User: What is the target?

Model: It is a stress-response A/B barrel domain-containing protein from a Flavobacteriaceae bacterium, possibly just one domain of it.

User: The binder is a nanobody, and both chains are numbered sequentially.

Target: MSEQKIRLKWDFRGPEAKQTAKHFLTHLIEFLHKENLSRYNKESFQGIEQASTNFYSVFLIIESKELTFFKEHLKPHRAFYEES

Starting nanobody: EVQLVESGGGLVQPGGSLRLSCAASGVTSSTYDSGWFRQAPGKGREFVATHIRISGRVRTNYADSVKGRFTISRDNAGNSVYLQMNSLRAEDTAVYYCLFIKILSGYEIDLNDYWGQGTQVTVSS

Folding the sequences together gives this model.
């Protein structure tokens, strides 16, 4: 309840966007495992979204305290406070 | 643009207290959130506390290592943020940085951060 969550997004555009997003999600899962952050490797916290033709995004929902860590290591393109 | 200056650091014995201040200049009427991070020698920056306003509510979050000992606050004008540090321990020794985060629109966070230059806190007997 008191923990603020943040939705991170990585955006992929172009004819290979879907495949690139899938490869990034695979690397994200491996990264989270390597860093002992596997608690985020759940469907409720990560996935792929299609915004439009040839535009896909990978998302990850994190606790706000880890924003700087993820910014430095994975360089998300966008971030949003999560309302849930 | 926003410029931040931290102050209030110093040398203190274990169990003591310090109050850090962060003065912001160049702040507009835009909504900004704020926080404190720290960096010990040879380590990366570690989250300490945030002061966030969402949907008219103020939410504060703390690192587990400082919960119950540290309190973040912000003045009503929004130009200063504070960190009250009580029951200080040797592991709290670090350079403390304040951070201001601009809210772009809706709930989007501007990933271009504004950081101060830091203020040293040393806890030693």
């Amino acid at each position: 309840m008191s923990e603020q969550k943040i939705r991170l997004k990585w955006d992929f555009r172009g004819p290979e966007a879907k495949q690139t997003a899938k490869h990034f999600l695979t690397h994200l899962i491996e990264f989270l495992h390597k860093e002992n952050l596997s608690r985020y490797n759940k469907e409720s916290f990560q996935g792929i979204e299609q915004a439009s033709t040839n535009f896909y995004s990978v998302f990850l929902i994190i606790e706000s305290k880890e924003l700087t860590f993820f910014k430095e290591h994975l360089k998300p393109h966008r971030a949003f406070y999560e309302e849930s | 643009e926003v410029q931040l200056v931290e102050s209030g650091g110093g040398l203190v014995q274990p169990g003591g207290s310090l109050r850090l201040s962060c003065a912001a200049s160049g702040v507009t009427s835009s909504t900004y959130d704020s926080g404190w991070f720290r960096q010990a020698p040879g380590k990366g920056r570690e989250f300490v506390a945030t002061h966030i306003r969402i949907s008219g509510r103020v939410r504060t979050n703390y690192a587990d290592s400082v919960k119950g000992r540290f309190t973040i606050s912000r003045d009503n004008a929004g130009n200063s943020v504070y960190l009250q540090m009580n029951s200080l321990r040797a592991e709290d020794t670090a350079v403390y940085y304040c951070l201001f985060i601009k809210i772009l629109s809706g709930y989007e966070i501007d990933l271009n951060d504004y950081w101060g230059q830091g203020t040293q806190v040393t806890v030693s007997s």

Where is the site?

Model: It centres on the target's strand around R78 to Y81, flanked by a helix bearing L67, T68 and K71, and by residues near both chain ends. All structures and binding effects here are computed, with no experimental measurements behind them. The starting nanobody is the reference until an edit improves on it.

User: What does D33→R in the binder's CDR1 do?

Model: Predicted binding is about the same, so D33 stays. Aspartate hydrogen-bonds to target Y81 and rests against it, while arginine keeps only the bond. Elsewhere, binder R45 gains a salt bridge to target E72, and binder I52 loses touch with target Q4.

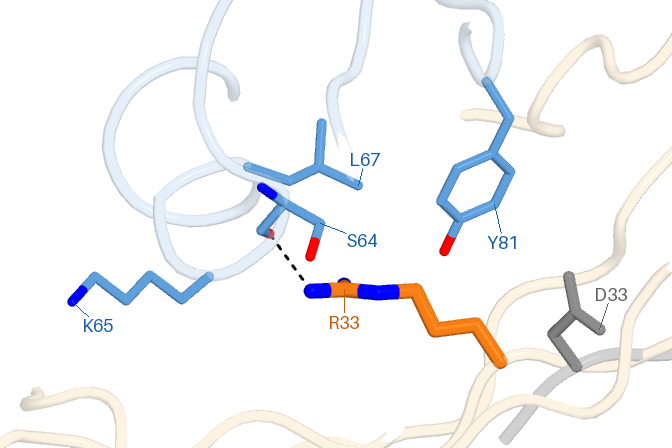
D33→R, with the old side chain in gray, the new one in orange, and target S64, K65, L67 and Y81 in blue. Dashes in these pictures mark polar contacts in a single prediction; the discussion ignores those that don't recur across predictions.

User: And D33→A?

Model: This design outperforms in silico and becomes the reference. Alanine gives up the hydrogen bond but still touches target Y81. Binder I109 gains contact with target L67, while binder L111 loses target A79. A small, uncharged group may suit the aromatic neighbour better than either charge.

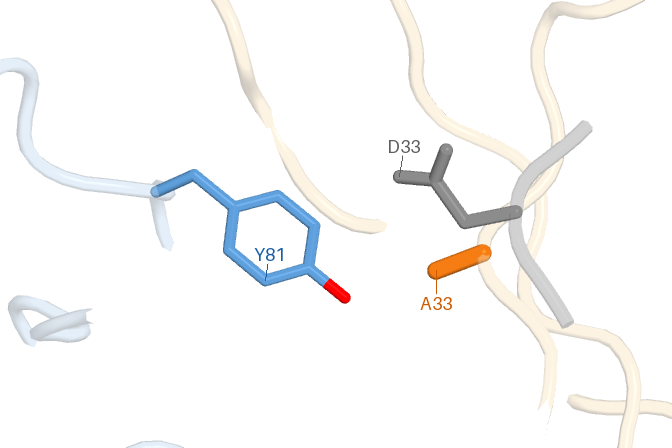
D33→A beside target Y81.

User: What about I101→K in CDR3?

Model: It is predicted to bind more weakly, so I101 remains. Isoleucine only grazes target L67 and Y81. Lysine leans on L67 but brings a positive charge near target K71, and repulsion is the likely cost.

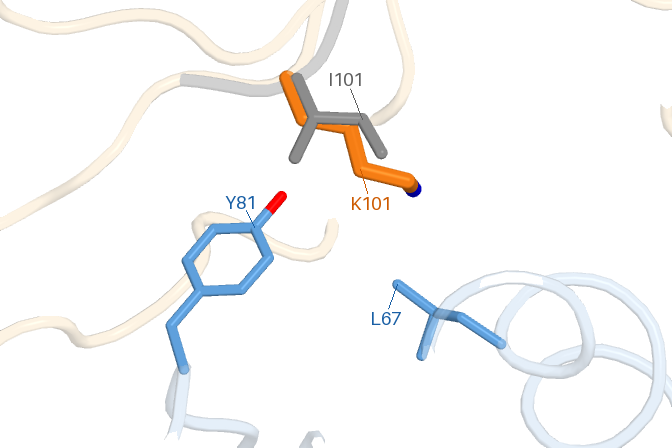
I101→K with target L67 and Y81.

User: How does Y107→F in CDR3 fare?

Model: The model sees little difference, and tyrosine is kept. Both residues form a backbone-to-backbone hydrogen bond with target Y81 and lie against Y81 and E83, suggesting that the hydroxyl adds little.

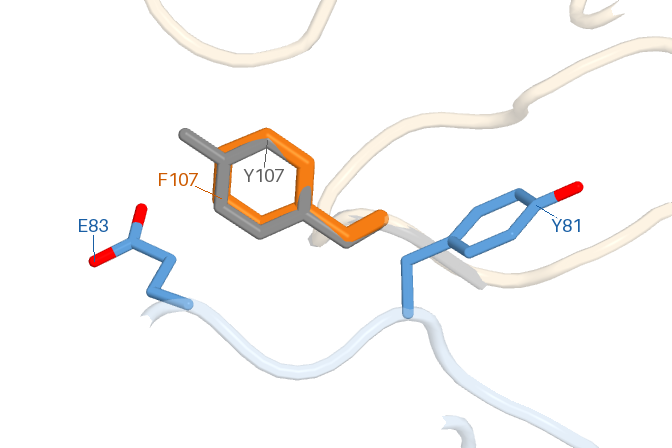
Y107→F with target Y81 and E83.

User: And next door, G106→V?

Model: It is far less likely to bind, by the model, and is dropped. Glycine just brushes target F80, and with valine the complex cannot be placed reliably. A branched side chain might disturb the loop's shape.

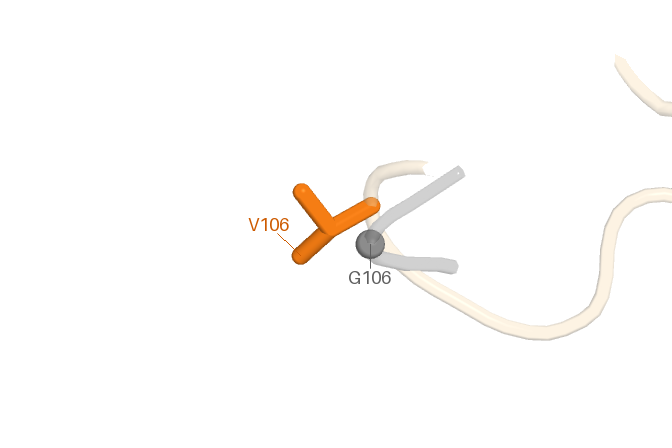
G106→V, with no target residue near enough to draw.

User: What happens with E108→D in CDR3?

Model: The design underperforms badly in silico, so E108 stays. Glutamate lies against target F80, whereas aspartate yields no dependable binding arrangement. The charge is unchanged, so the extra methylene may be what matters against that ring.

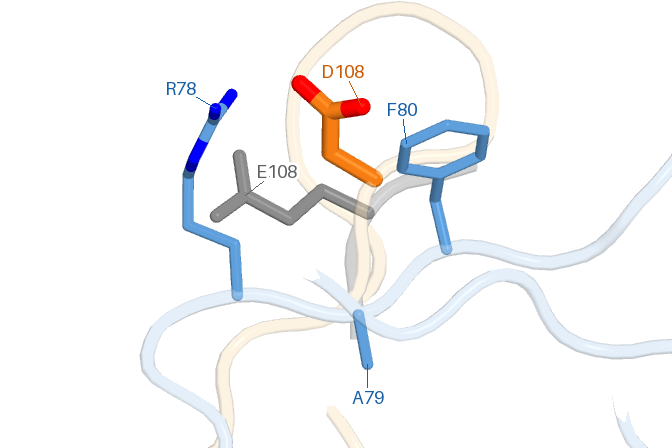
E108→D with target R78, A79 and F80.

User: What about L111→I, also in CDR3?

Model: Expect a much weaker binder, by the prediction, so leucine is retained. It contacts target K71 and R78, and its backbone hydrogen-bonds to K71. The isoleucine design has no trustworthy placement. Both are hydrophobic and equal in size, which points to shape as the problem.

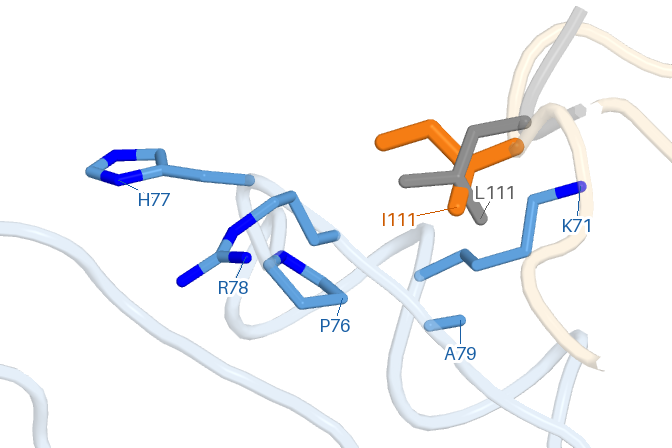
L111→I with target K71 and P76 to A79.

User: How does G106→S do?

Model: Predicted binding is far weaker, and glycine stays. Serine skims target F80 just as glycine does, while binder S55 loses a hydrogen bond to target E83. These contacts do not explain so large a drop.

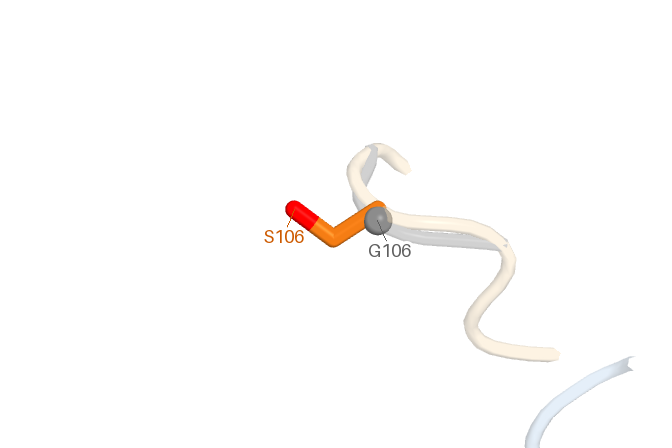
G106→S, with no target residue within drawing range.

User: What does I52→V in CDR2 give?

Model: It is predicted to bind more tightly and is the new reference, carrying A33 along. Valine touches target Q4 and Y81, as isoleucine does. The smaller side chain may fit more comfortably, though the contacts reveal no reason.

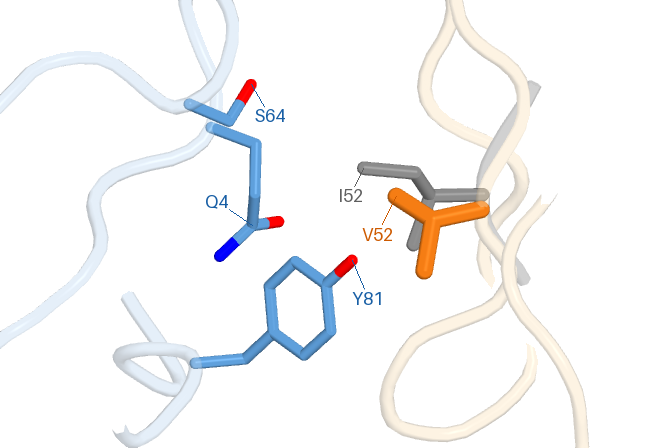
I52→V with target Q4, S64 and Y81.

User: And I54→L in the same loop?

Model: The two designs perform alike in silico, so I54 remains. Either side chain rests on target Y81, although binder N61 loses a hydrogen bond to target E3. This spot seems to accept either aliphatic shape.

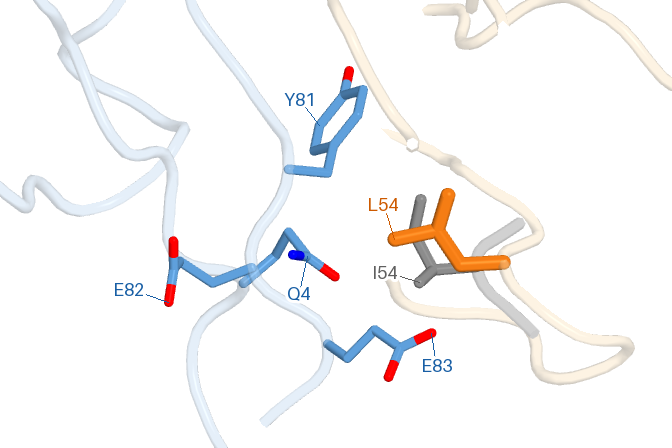
I54→L with target Q4, Y81, E82 and E83.

User: What about I109→W in CDR3?

Model: By the model, binding becomes far less likely, and the edit is discarded. Isoleucine nestles among target I6, L67, A79, F80 and Y81, and pairs its backbone with A79. Tryptophan gives no reliable complex, probably because it is too large for this hydrophobic pocket.

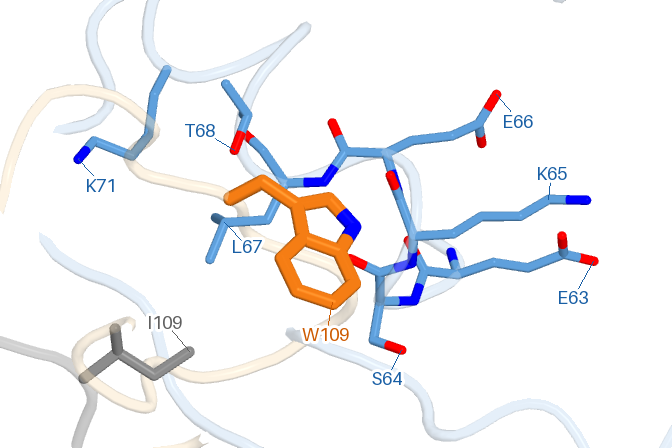
I109→W laid onto the earlier design's pose, with target E63 to T68 and K71.

User: How does D113→Y in CDR3 turn out?

Model: This one is expected to be a stronger binder, and Y113 joins A33 and V52 in the reference. Aspartate forms a salt bridge with target K71, while tyrosine lies across the helix at L67, T68 and K71. Binder L111 also trades its packing against K71 for target P76 and A79. Covering the helix, including lysine's nonpolar stem, seems worth more than the charge pair.

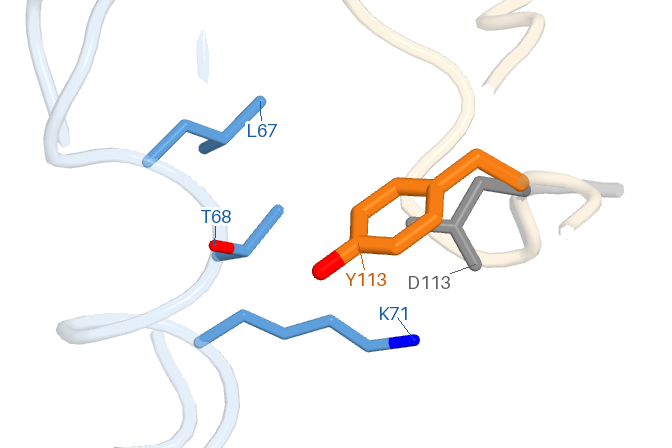
D113→Y with target L67, T68 and K71.

User: What does S55→G in CDR2 do?

Model: Predicted binding holds about level, and serine is kept. In the reference it only brushes target E83, and glycine makes no lasting contact, so there is apparently little to lose.

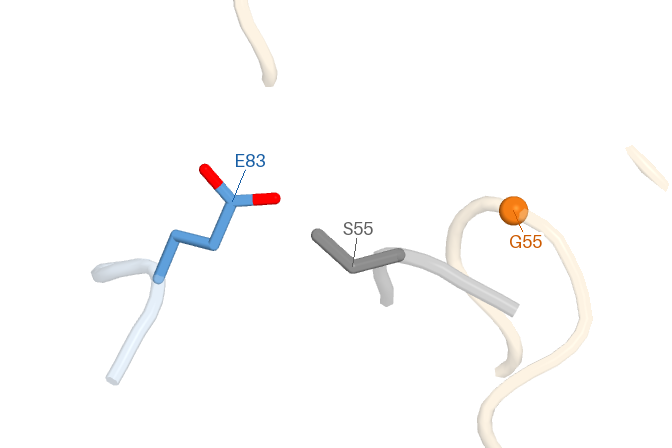
S55→G near target E83.

User: And G106→A?

Model: It performs much like the reference in silico, and G106 remains. Alanine, like glycine, scarcely reaches target F80, so glycine does not appear essential. Only the smallest residues may fit, but valine and serine are judged on an earlier reference, which clouds the comparison.

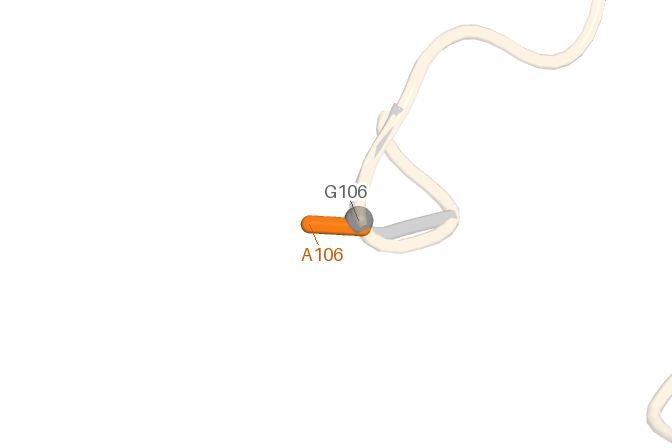
G106→A, with no target residue close enough to show.

User: What about Y113→A?

Model: Alanine underperforms in silico, so tyrosine stays. Contact with target L67, T68 and K71 shrinks to a light touch on K71. Binder L111 also loses target P76 and A79, and binder W115 loses target T68. Removing aspartate's charge therefore seems insufficient to explain tyrosine's gain, and bulk probably matters.

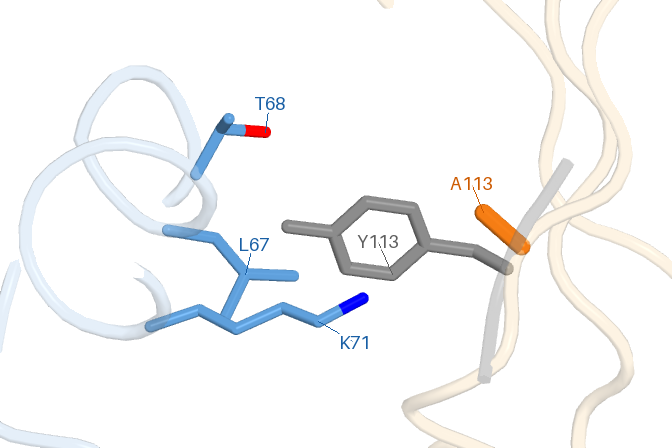
Y113→A with target L67, T68 and K71.

User: How does Y107→F do on the current reference?

Model: Again, predicted binding is essentially unchanged, and Y107 is retained. Here tyrosine also hydrogen-bonds to target E83. Phenylalanine loses that bond but keeps the backbone pairing with target Y81 and the contact with both residues, so the hydroxyl still looks dispensable.

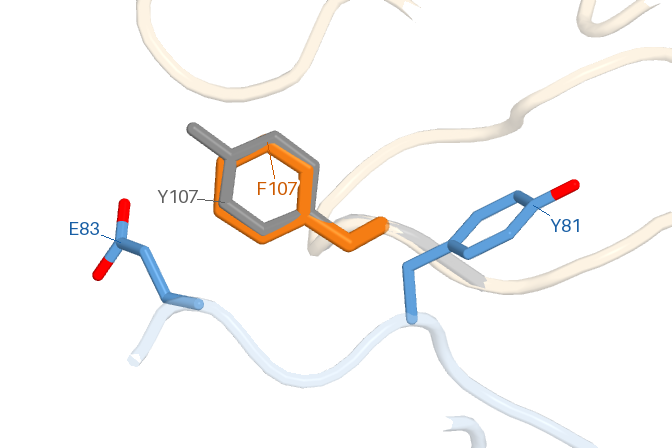
Y107→F on this reference, with target Y81 and E83.

User: And I54→F?

Model: The model makes it less likely to bind, so I54 stays. Both residues touch target Y81, leaving the loss unexplained by contacts. Since leucine is tolerated, the larger, rigid ring may simply fit less well.

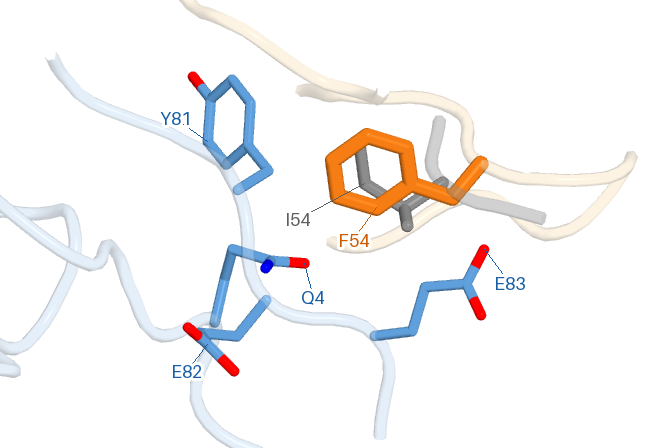
I54→F with target Q4, Y81, E82 and E83.

User: What does Y113→I give?

Model: It is expected to bind about as well, and Y113 remains. Isoleucine keeps target K71 but gives up L67 and T68, while binder L111 regains its packing against K71. A sizeable nonpolar side chain on that lysine seems sufficient, even without a ring.

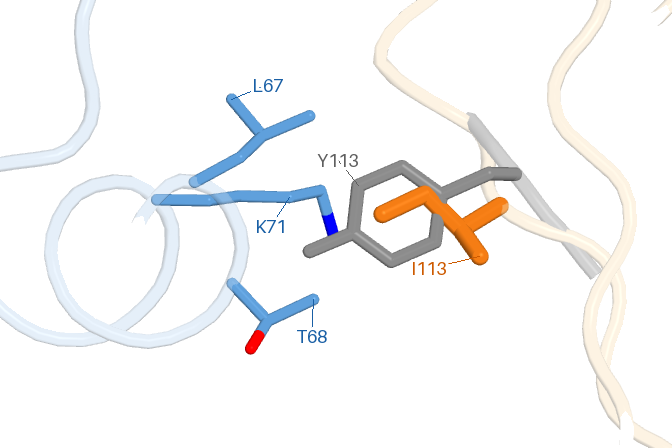
Y113→I with target L67, T68 and K71.

User: What about L111→F?

Model: The prediction is for weaker binding, so leucine stays. Phenylalanine touches target K71 and A79, but loses the backbone hydrogen bond to K71 and the contacts with P76 and R78. Binder I109 also loses target L67 and F80, and binder Y107 its bond to target E83. The ring may unsettle CDR3, which, like the isoleucine result, suggests a spot selective for leucine's shape.

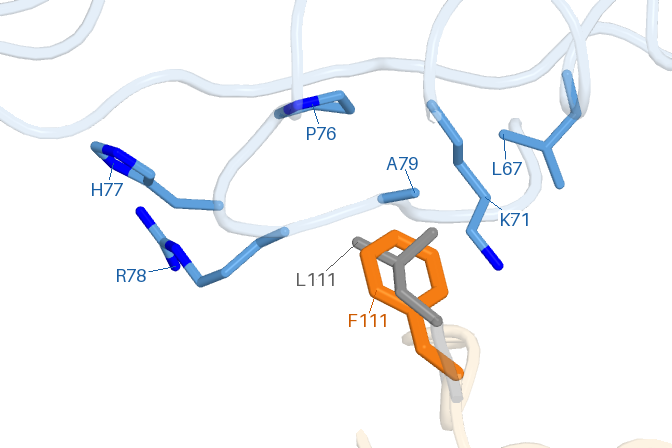
L111→F with target L67, K71 and P76 to A79.

User: Which design is best overall?

Model: The one combining D33→A, I52→V and D113→Y. It far outperforms the starting nanobody in silico, and its interface is predicted with confidence.

Final nanobody: EVQLVESGGGLVQPGGSLRLSCAASGVTSSTYASGWFRQAPGKGREFVATHVRISGRVRTNYADSVKGRFTISRDNAGNSVYLQMNSLRAEDTAVYYCLFIKILSGYEIDLNYYWGQGTQVTVSS

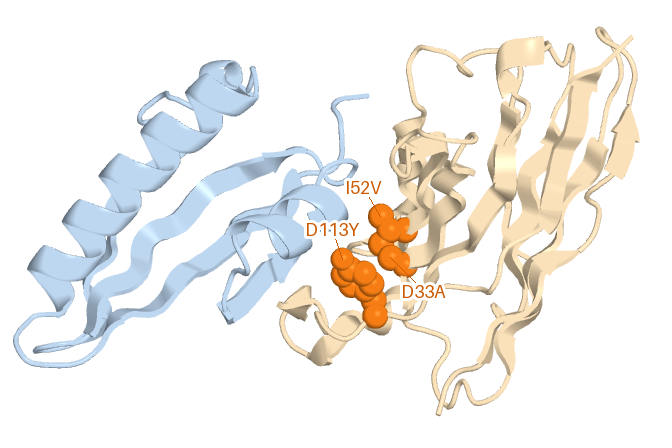
The whole final complex, with the target in pale blue, the binder in pale orange, and side chains that differ from the start as orange spheres.

User: So what does this target want from a binder?

Model: The predictions favor a CDR3 that pairs its backbone with the target strand, through binder Y107 to target Y81 and binder I109 to target A79. They favor isoleucine in the pocket at binder position 109, leucine at 111, glutamate's length at 108 against target F80, and tyrosine or phenylalanine at 107.

Around target Y81, they favor modest nonpolar side chains on the binder: alanine at 33, valine at 52, and isoleucine or leucine at 54. On the helix, tyrosine or isoleucine at binder 113 appears preferable to a salt bridge with target K71. Binder framework residues F37 and W115 also meet target T68, and F47 meets K65, though no edit probes them.

In the binder, the predictions argue against lysine at 101, aromatic rings at 54, 109 or 111, isoleucine at 111, aspartate at 108, alanine at 113, and valine or serine at 106, where glycine or alanine is the safer choice.